Interviewer: The target is a cyclic nucleotide-binding domain-containing protein: MDINDIIDSIYKLPDASKEALLSDAPEVAYPKGFHLFRANHKNSKFYLMKKGMLHAYTYQSDKKVTFWFGKEGDAIFPLQTLHDNRAGYENIELLEDSVLYELSVDKLHNLYLEDIHIANWGRKFSERECIKSEKLFISRQFKTSLERYQELISEYPDILQRVPLGIIASYLGISQVNLSRIRAKIR

The starting minibinder is: SKKDKEQRQFLLQMLDSYARRLRKAGYDKTADRLEKYAKKNPDDPQVLYILVRIAFFMLLISAS

Folding the sequences together gives this model.
């Protein structure tokens, strides 16, 4: 997904505003297993996913527990404290060799002050992330593992070819054996 | 485990901090709902994490 298409999917910017946003957004490539963010680390960058897949996870009882997935077209912004300099809670790990655009958080915040269109772009991004997080909350609270699996496959049609079943089972909060049982019910 | 308890406490502290800021920004009902759901789910780190994400992005919206 090209950087122009990613930006437009959030909020369509005037050409001058888009040029300002892109003026220092190098394309970077990282291998599978690379971490964009680590828990307890400060991060000054955010990313736009051109090609690849990632997951957000933390360790629980020495196991990785996946909270959400990212794919082409996603903007990956670091969660951080607003009151102190403590790092965020998220580990963000690439699930395949990926190509991203890398942008400065500080530059973005300066552009918000200078360009109302970029400020609106930032607001629309935050609204999209809030809606996504509310959907995850509703799914976790009110849906069965089967319903959550079907929802995941609908949003990520190629996820079974891209992500190990153990990671998908972690996201659903079930064992891999139980995931196999759920998959058998809908075949 | 000690790591699991520390993670949960960190998420609850982050949510408390963000809820206070949301009230200062006039989002009292949102802050109340987030705290209510955190109290209902004190040992579910995925739910607590999701609530922290909602609070964080709501604060970014309120600042724009």
């Amino acid at each position: 997904m090209d950087i122009n298409d990613i930006i437009d999917s959030i909020y369509k910017l005037p050409d001058a505003s888009k040029e300002a946003l892109l003026s220092d957004a190098p394309e970077v490539a990282y291998p599978k297993g690379f971490h964009l963010f680590r828990a307890n680390h400060k991060n000054s960058k955010f990313y736009l996913m051109k090609k690849g897949m990632l997951h957000a996870y933390t360790y629980q009882s020495d196991k990785k527990v996946t909270f959400w997935f990212g794919k082409e077209g996603d903007a990956i912004f670091p969660l951080q404290t607003l009151h102190d300099n403590r790092a965020g809670y998220e580990n963000i790990e690439l699930l395949e060799d990926s190509v991203l655009y890398e942008l400065s958080v500080d530059k973005l915040h300066n552009l918000y002050l200078e360009d109302i269109h970029i400020a609106n772009w930032g607001r629309k991004f935050s609204e999209r992330e809030c809606i996504k997080s509310e959907k995850l909350f509703i799914s976790r609270q009110f849906k069965t593992s089967l319903e959550r699996y079907q929802e995941l496959i609908s949003e990520y049609p190629d996820i079974l070819q891209r992500v190990p079943l153990g990671i998908i089972a972690s996201y659903l909060g079930i064992s891999q054996v139980n995931l196999s049982r759920i998959r058998a019910k809908i075949r | 485990s000690k790591k699991d308890k520390e993670q949960r406490q960190f998420l609850l502290q982050m949510l408390d901090s963000y809820a206070r800021r949301l009230r200062k920004a006039g989002y009292d009902k949102t802050a109340d709902r987030l705290e209510k759901y955190a109290k209902k789910n004190p040992d579910d780190p995925q739910v607590l994490y999701i609530l922290v994400r909602i609070a964080f992005f709501m604060l970014l919206i309120s600042a724009s």

Designer: Every structure and every effect on binding discussed here is predicted, not measured.

Interviewer: What happens with glutamate in place of the binder's Asp4, glycine in place of Tyr37, leucine in place of Tyr49 and phenylalanine in place of Leu51?

Designer: On the target, Asp4 hydrogen-bonds to Ser61, Tyr37 and Leu51 touch Phe137, and Tyr49 lies against Phe67 and Tyr89 while hydrogen-bonding to Trp68 and Glu90. The variant scores far below the start, with no reliable placement. Losing Tyr49's ring and hydroxyl is one plausible cause.

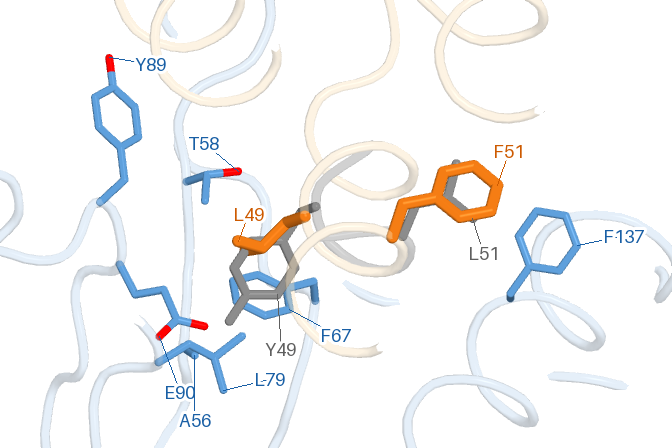
Leucine at binder position 49 and phenylalanine at 51 near the target's Phe67, Tyr89 and Phe137, with old side chains gray, new ones orange and target residues blue. Throughout, dashed lines are the polar contacts of just the one model drawn; the discussion ignores those that don't recur across predictions.

Interviewer: What about leucine in place of both Phe56 and Phe57, in helix 3?

Designer: Phe56 contacts the target's Phe77, Leu79 and Leu82; Phe57 contacts its Phe125, Ser126, Glu129 and Cys130. The pair is expected to enhance affinity greatly, so this becomes the working design. Both leucines meet the target's Leu79, and Leu56 also reaches its Gln80 and His83. Smaller hydrophobic side chains may seat the helix better.

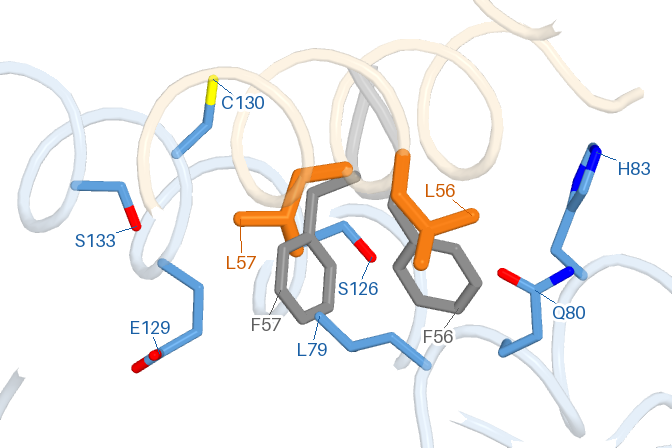
Leucines at binder positions 56 and 57 beside the target's Leu79, His83 and Cys130.

Interviewer: And phenylalanine in place of Leu11, with aspartate in place of Tyr18?

Designer: From helix 1, Leu11 touches the target's Tyr89 and Tyr18 hydrogen-bonds to its Gln80. This scores below the working design. Phe11 keeps its contact, but Asp18 finds no lasting partner, probably because it is too short.

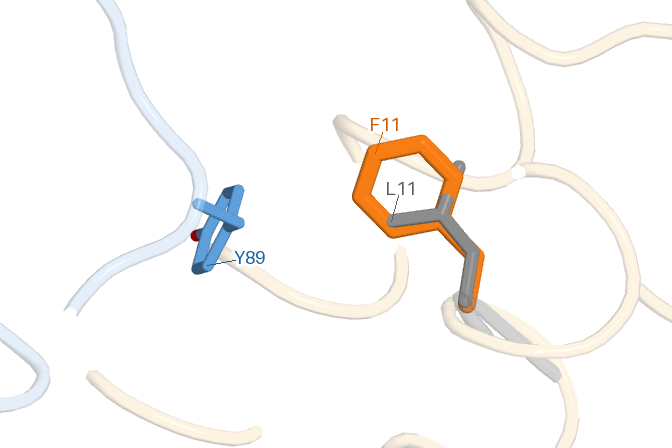
Phenylalanine at binder position 11 beside the target's Tyr89.

Interviewer: Suppose threonine goes in place of both Asp4 and Leu60?

Designer: Asp4 engages the target's Gln60 and Ser61, while Leu60 covers its Leu79, Leu82 and His83. The combination is computed to be strongly unfavorable. Thr4 preserves aspartate's contacts, and Thr60 retains only the histidine. Lost hydrophobic cover may contribute, though the contacts hardly explain so large a drop.

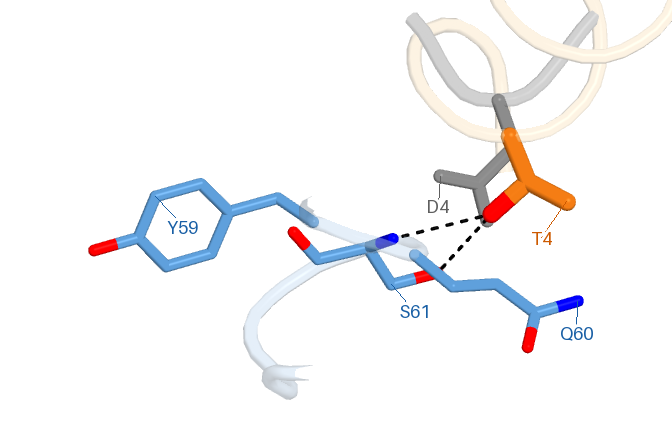
Threonine at binder position 4 near the target's Gln60 and Ser61.

Interviewer: How about valine in place of Phe10, histidine in place of Arg21, tyrosine in place of Asp44 and glutamate in place of Ile54?

Designer: Phe10 grazes the target's Tyr89, Arg21 and Asp44 form salt bridges with its Asp84 and Arg140, and Ile54 rests on its Ser133 and Glu134. A large reduction in affinity is expected, and the complex is too uncertain to interpret. Removing both bridges could hurt, as could setting glutamate against glutamate.

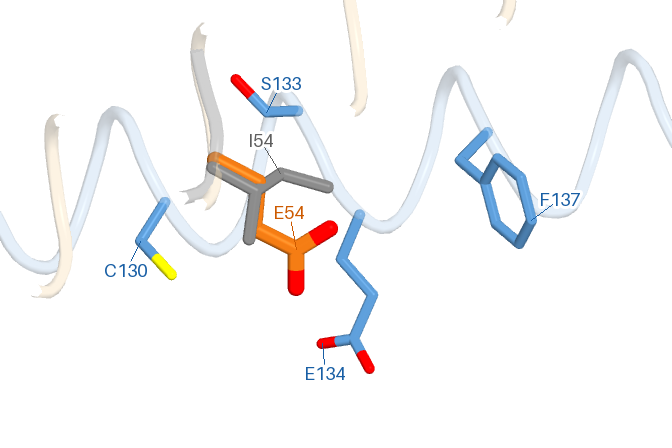
Glutamate at binder position 54 near the target's Ser133 and Glu134.

Interviewer: What does valine in place of Tyr37 do, alongside serine in place of Ile50?

Designer: Both original residues lean on the target's Phe137, and Ile50 also on its Leu136. The variant scores well below the working design. Ser50 loses the leucine contact, and the binder's Asp44 and Gln46 lose their polar links to the target's Arg140. This patch seems to need more bulk.

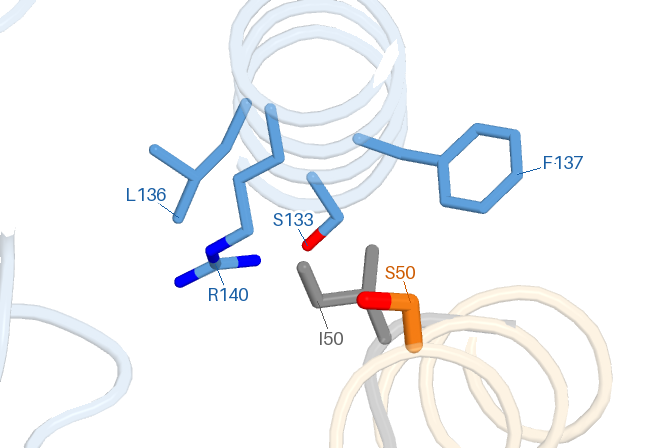
Serine at binder position 50 near the target's Leu136 and Phe137.

Interviewer: Take arginine in place of Gln7, threonine in place of Tyr18, histidine in place of Tyr37 and valine in place of Ile54.

Designer: On the target, Gln7 and Tyr18 hydrogen-bond to Thr58 and Gln80 respectively, Tyr37 touches Phe137, and Ile54 spans Ser133 and Glu134. The set is computed to be unfavorable. Arg7 shifts to the target's Tyr59, His37 keeps its contact, and Val54 holds only the serine. Thr18 loses its partner, again suggesting that reach matters there.

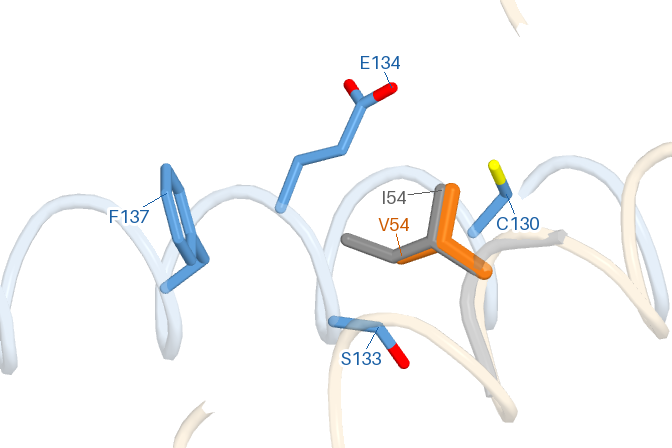
Valine at binder position 54 near the target's Ser133 and Glu134.

Interviewer: And lysine in place of Gln46, with glutamine in place of Arg53?

Designer: Gln46 hydrogen-bonds to the target's Arg140 and Thr66 backbone; Arg53 forms salt bridges with its Glu90 and Glu129. Affinity is expected to fall sharply, and no dependable binding position emerges. The pair presumably mismatches the charges, adding a positive one near arginine and removing one near the glutamates.

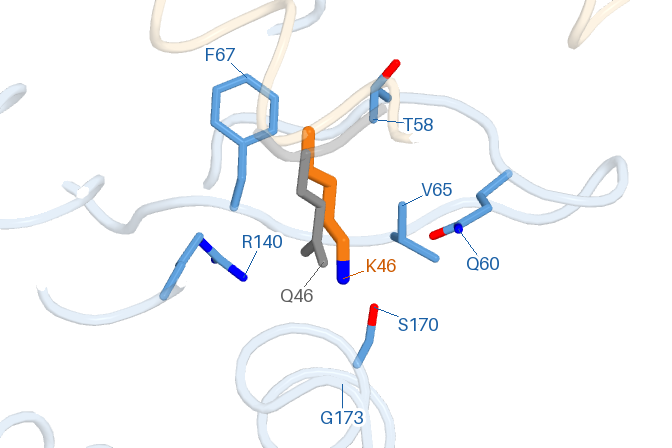
Lysine at binder position 46 near the target's Val65, Phe67 and Arg140.

Interviewer: What follows from aspartate in place of Met14 and isoleucine in place of Pro45?

Designer: Met14 touches the target's Tyr89, and Pro45 its Gln60. This variant scores above the working design and replaces it. Asp14 forms a salt bridge with the target's Arg86 and a hydrogen bond with Tyr89, while Ile45 extends to its Val65 and Phe67. Either the charge pairing or the added packing could be responsible.

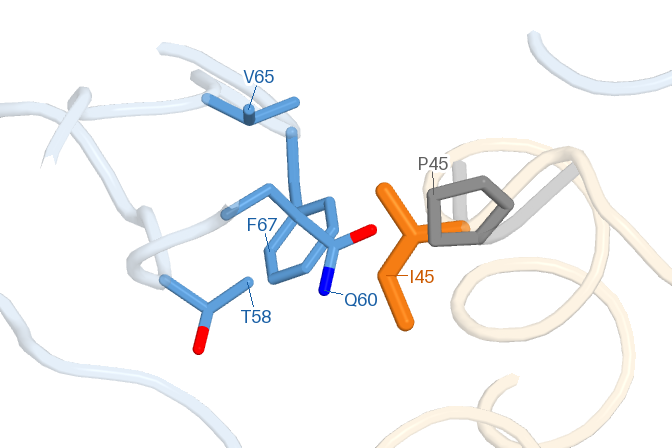
Isoleucine at binder position 45 beside the target's Gln60, Val65 and Phe67.

Interviewer: Consider tyrosine in place of Leu56 and threonine in place of Leu57.

Designer: These leucines share the target's Leu79, with its His83 and Cys130 among their other neighbors. The change is expected to reduce affinity. Tyr56 adds hydrogen bonds to the target's backbone, but Thr57 loses its Leu79 and Ser126. The new bonds apparently cannot offset a poorer hydrophobic fit.

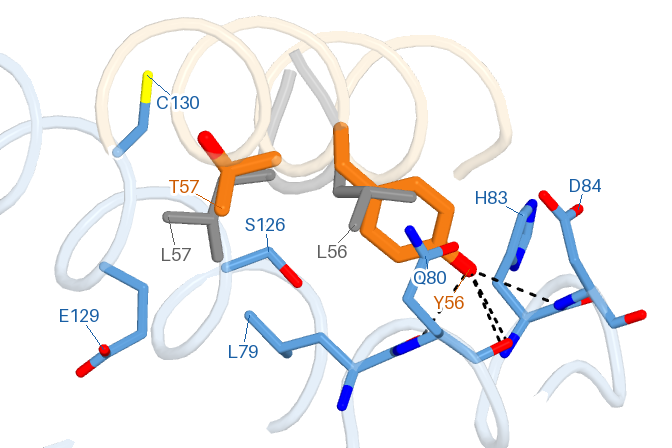
Tyrosine at binder position 56 and threonine at 57 near the target's Leu79, His83 and Cys130.

Interviewer: What of serine in place of Asp44, with isoleucine in place of Leu60?

Designer: Asp44 has no persistent partner at this stage, and Leu60 touches only the target's His83. The variant scores level with the working design, which stays. Ser44 is equally unengaged and Ile60 keeps the histidine, so little changes locally.

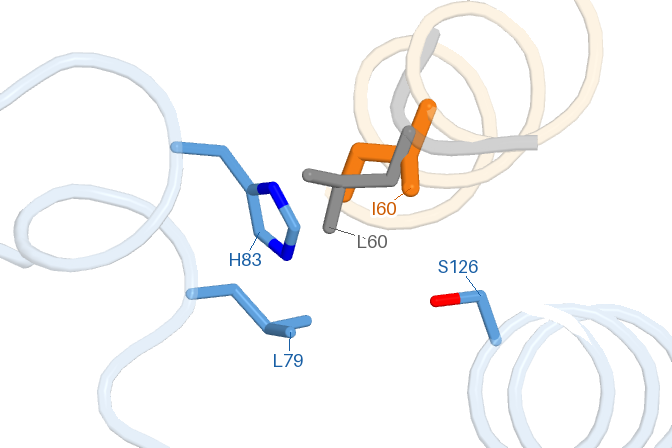
Isoleucine at binder position 60 near the target's His83.

Interviewer: How do leucine in place of Gln7, lysine in place of Phe10, methionine in place of Leu11 and tyrosine in place of Ile50 fare?

Designer: On the target, Gln7 hydrogen-bonds to Thr58, Tyr59 and Gln60, Phe10 brushes Tyr89, Leu11 rests against it, and Ile50 meets Ser133, Leu136 and Phe137. The set is computed to be favorable and becomes the working design. Leu7, Lys10 and Met11 all touch the target's Tyr89, though Lys10 sits near its like-charged Arg86. Tyr50 newly reaches the target's Arg140 and Phe67, hydrogen-bonding to the latter's backbone. Filling that space may help, but no mutation can be credited alone.

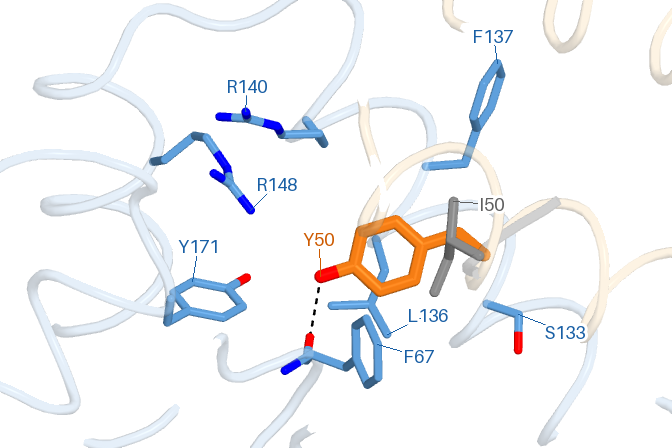
Tyrosine at binder position 50 among the target's Phe67, Leu136, Phe137 and Arg140.

Interviewer: And glutamine in place of Arg33, with lysine in place of Leu60?

Designer: Arg33, in helix 2, forms a salt bridge with the target's Glu134; Leu60 touches its His83. Expected affinity is essentially unchanged, so neither is kept. Gln33 loses the bridge and Lys60 only skims the surface, suggesting both original contacts are dispensable.

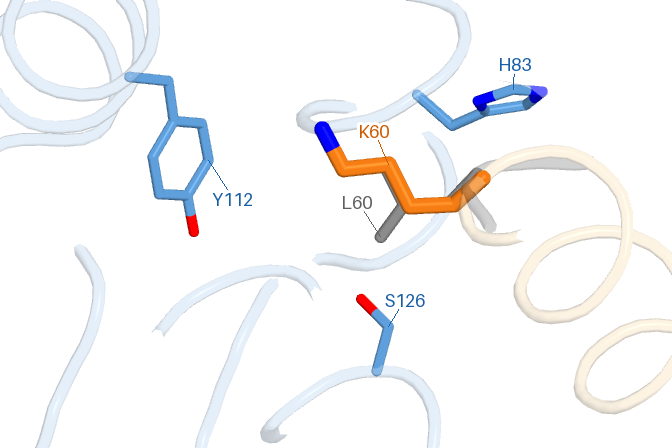
Lysine at binder position 60 near the target's His83, Tyr112 and Ser126.

Interviewer: What about histidine in place of Arg33, threonine in place of Val47, lysine in place of Leu57 and alanine in place of Leu60?

Designer: Besides the Arg33 and Leu60 contacts just mentioned, Val47 touches the target's Phe137 and Arg140, and Leu57 nestles among its Phe77, Leu79 and Cys130. This scores below the working design. His33 disengages, while Ala60 keeps its contact. Thr47 and Lys57 hydrogen-bond to the target's Gln141 and His83 respectively, but Lys57 loses Leu79. A charge probably suits that largely hydrophobic site poorly.

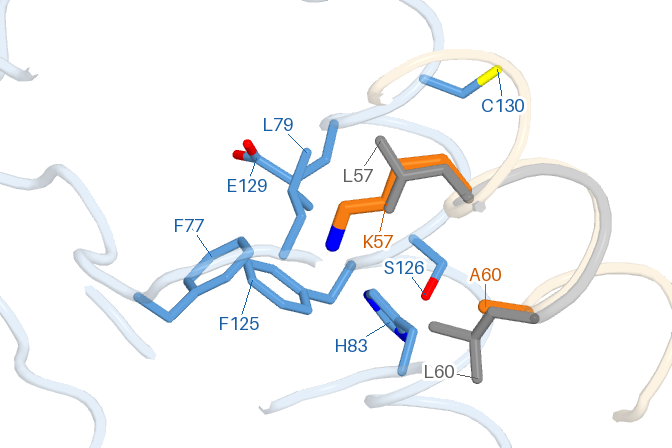
Lysine at binder position 57 and alanine at 60 near the target's Phe77, Leu79 and His83.

Interviewer: Suppose glycine goes in place of Leu51, and isoleucine in place of Leu60?

Designer: They touch the target's Phe137 and His83, respectively. The pair is computed to be neutral and is not adopted. Ile60 keeps its contact. Gly51 scarcely reaches the phenylalanine, but the binder's Leu34 now does, perhaps compensating.

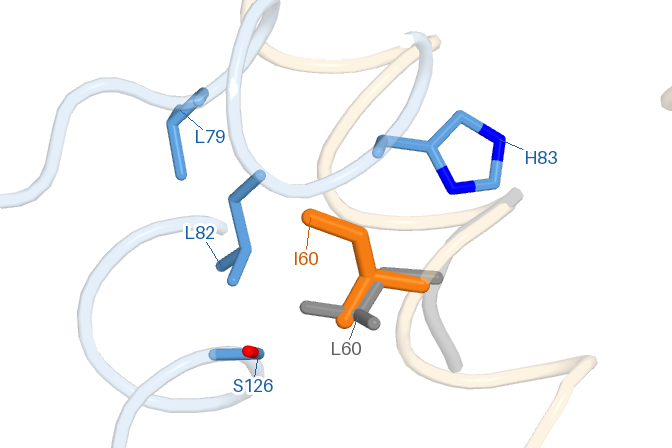
Isoleucine at binder position 60 with the target's Leu79, Leu82 and His83.

Interviewer: And leucine in place of Met11, with methionine in place of Leu60?

Designer: Met11 lies on the target's Tyr89, and Leu60 on its His83. The variant scores about the same, leaving the working design as it is. Leu11 holds the tyrosine, and Met60 adds the target's Leu79 and Leu82 without evident benefit. Methionine at 11 therefore seems unlikely to explain the earlier gain.

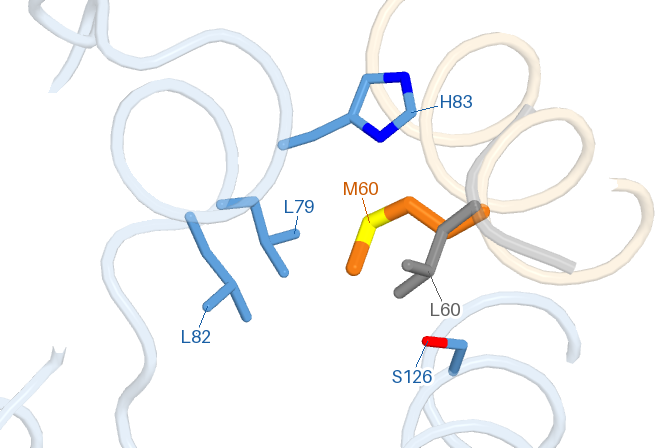
Methionine at binder position 60 near the target's Leu79, Leu82 and His83.

Interviewer: What happens with tyrosine in place of Asp44 and histidine in place of Tyr49?

Designer: Asp44 is again paired with the target's Arg140, while Tyr49 contacts its Phe67 and Glu90 and hydrogen-bonds to its Trp68. The result is computed to be highly unfavorable, with no trustworthy placement. Every variant that replaces Tyr49 or puts tyrosine at 44 fares this way, so either could be the cause.

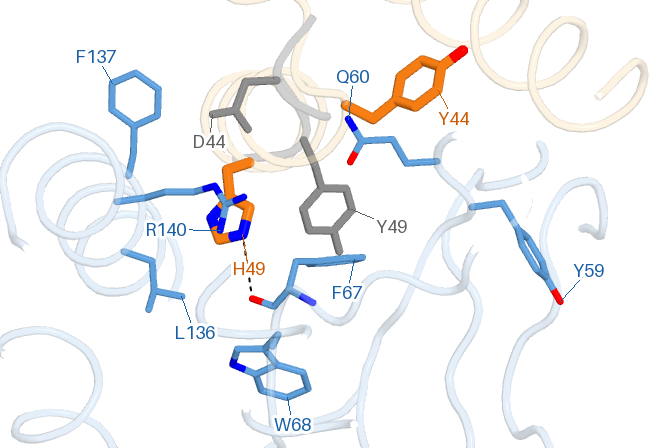
Histidine at binder position 49 and tyrosine at 44 near the target's Phe67, Trp68 and Arg140.

Interviewer: Which design comes out best?

Designer: The one carrying Leu7, Lys10, Met11, Asp14, Ile45, Tyr50, Leu56 and Leu57, which scores far above the start with a confidently predicted interface: SKKDKELRQKMLQDLDSYARRLRKAGYDKTADRLEKYAKKNPDDIQVLYYLVRIALLMLLISAS

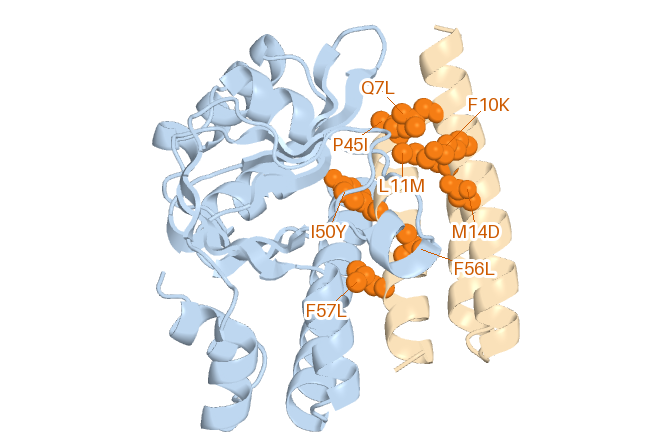
The final complex, with the target pale blue, the binder pale orange and side chains that differ from the start as orange spheres.

Interviewer: So what does this target want from a binder?

Designer: The predictions favor an interface built on helix 3, though the evidence comes from combined mutations. That means leucines at 56 and 57 against the target's Leu79, tyrosines at 49 and 50 around its Phe67, and hydrophobic residues at 45 and 54. Gln46 suits the target's Arg140, and Arg53 its Glu129. In helix 1, they favor aspartate at 14 facing the target's Arg86 and a long hydrogen-bonding side chain at 18.

Binder positions 33, 51 and 60 look more tolerant, although threonine at 60 remains suspect. The predictions argue against shrinking 18, 49 or 50, polar residues at 57, tyrosine at 44, and like charges facing the target's Glu134 or Arg140.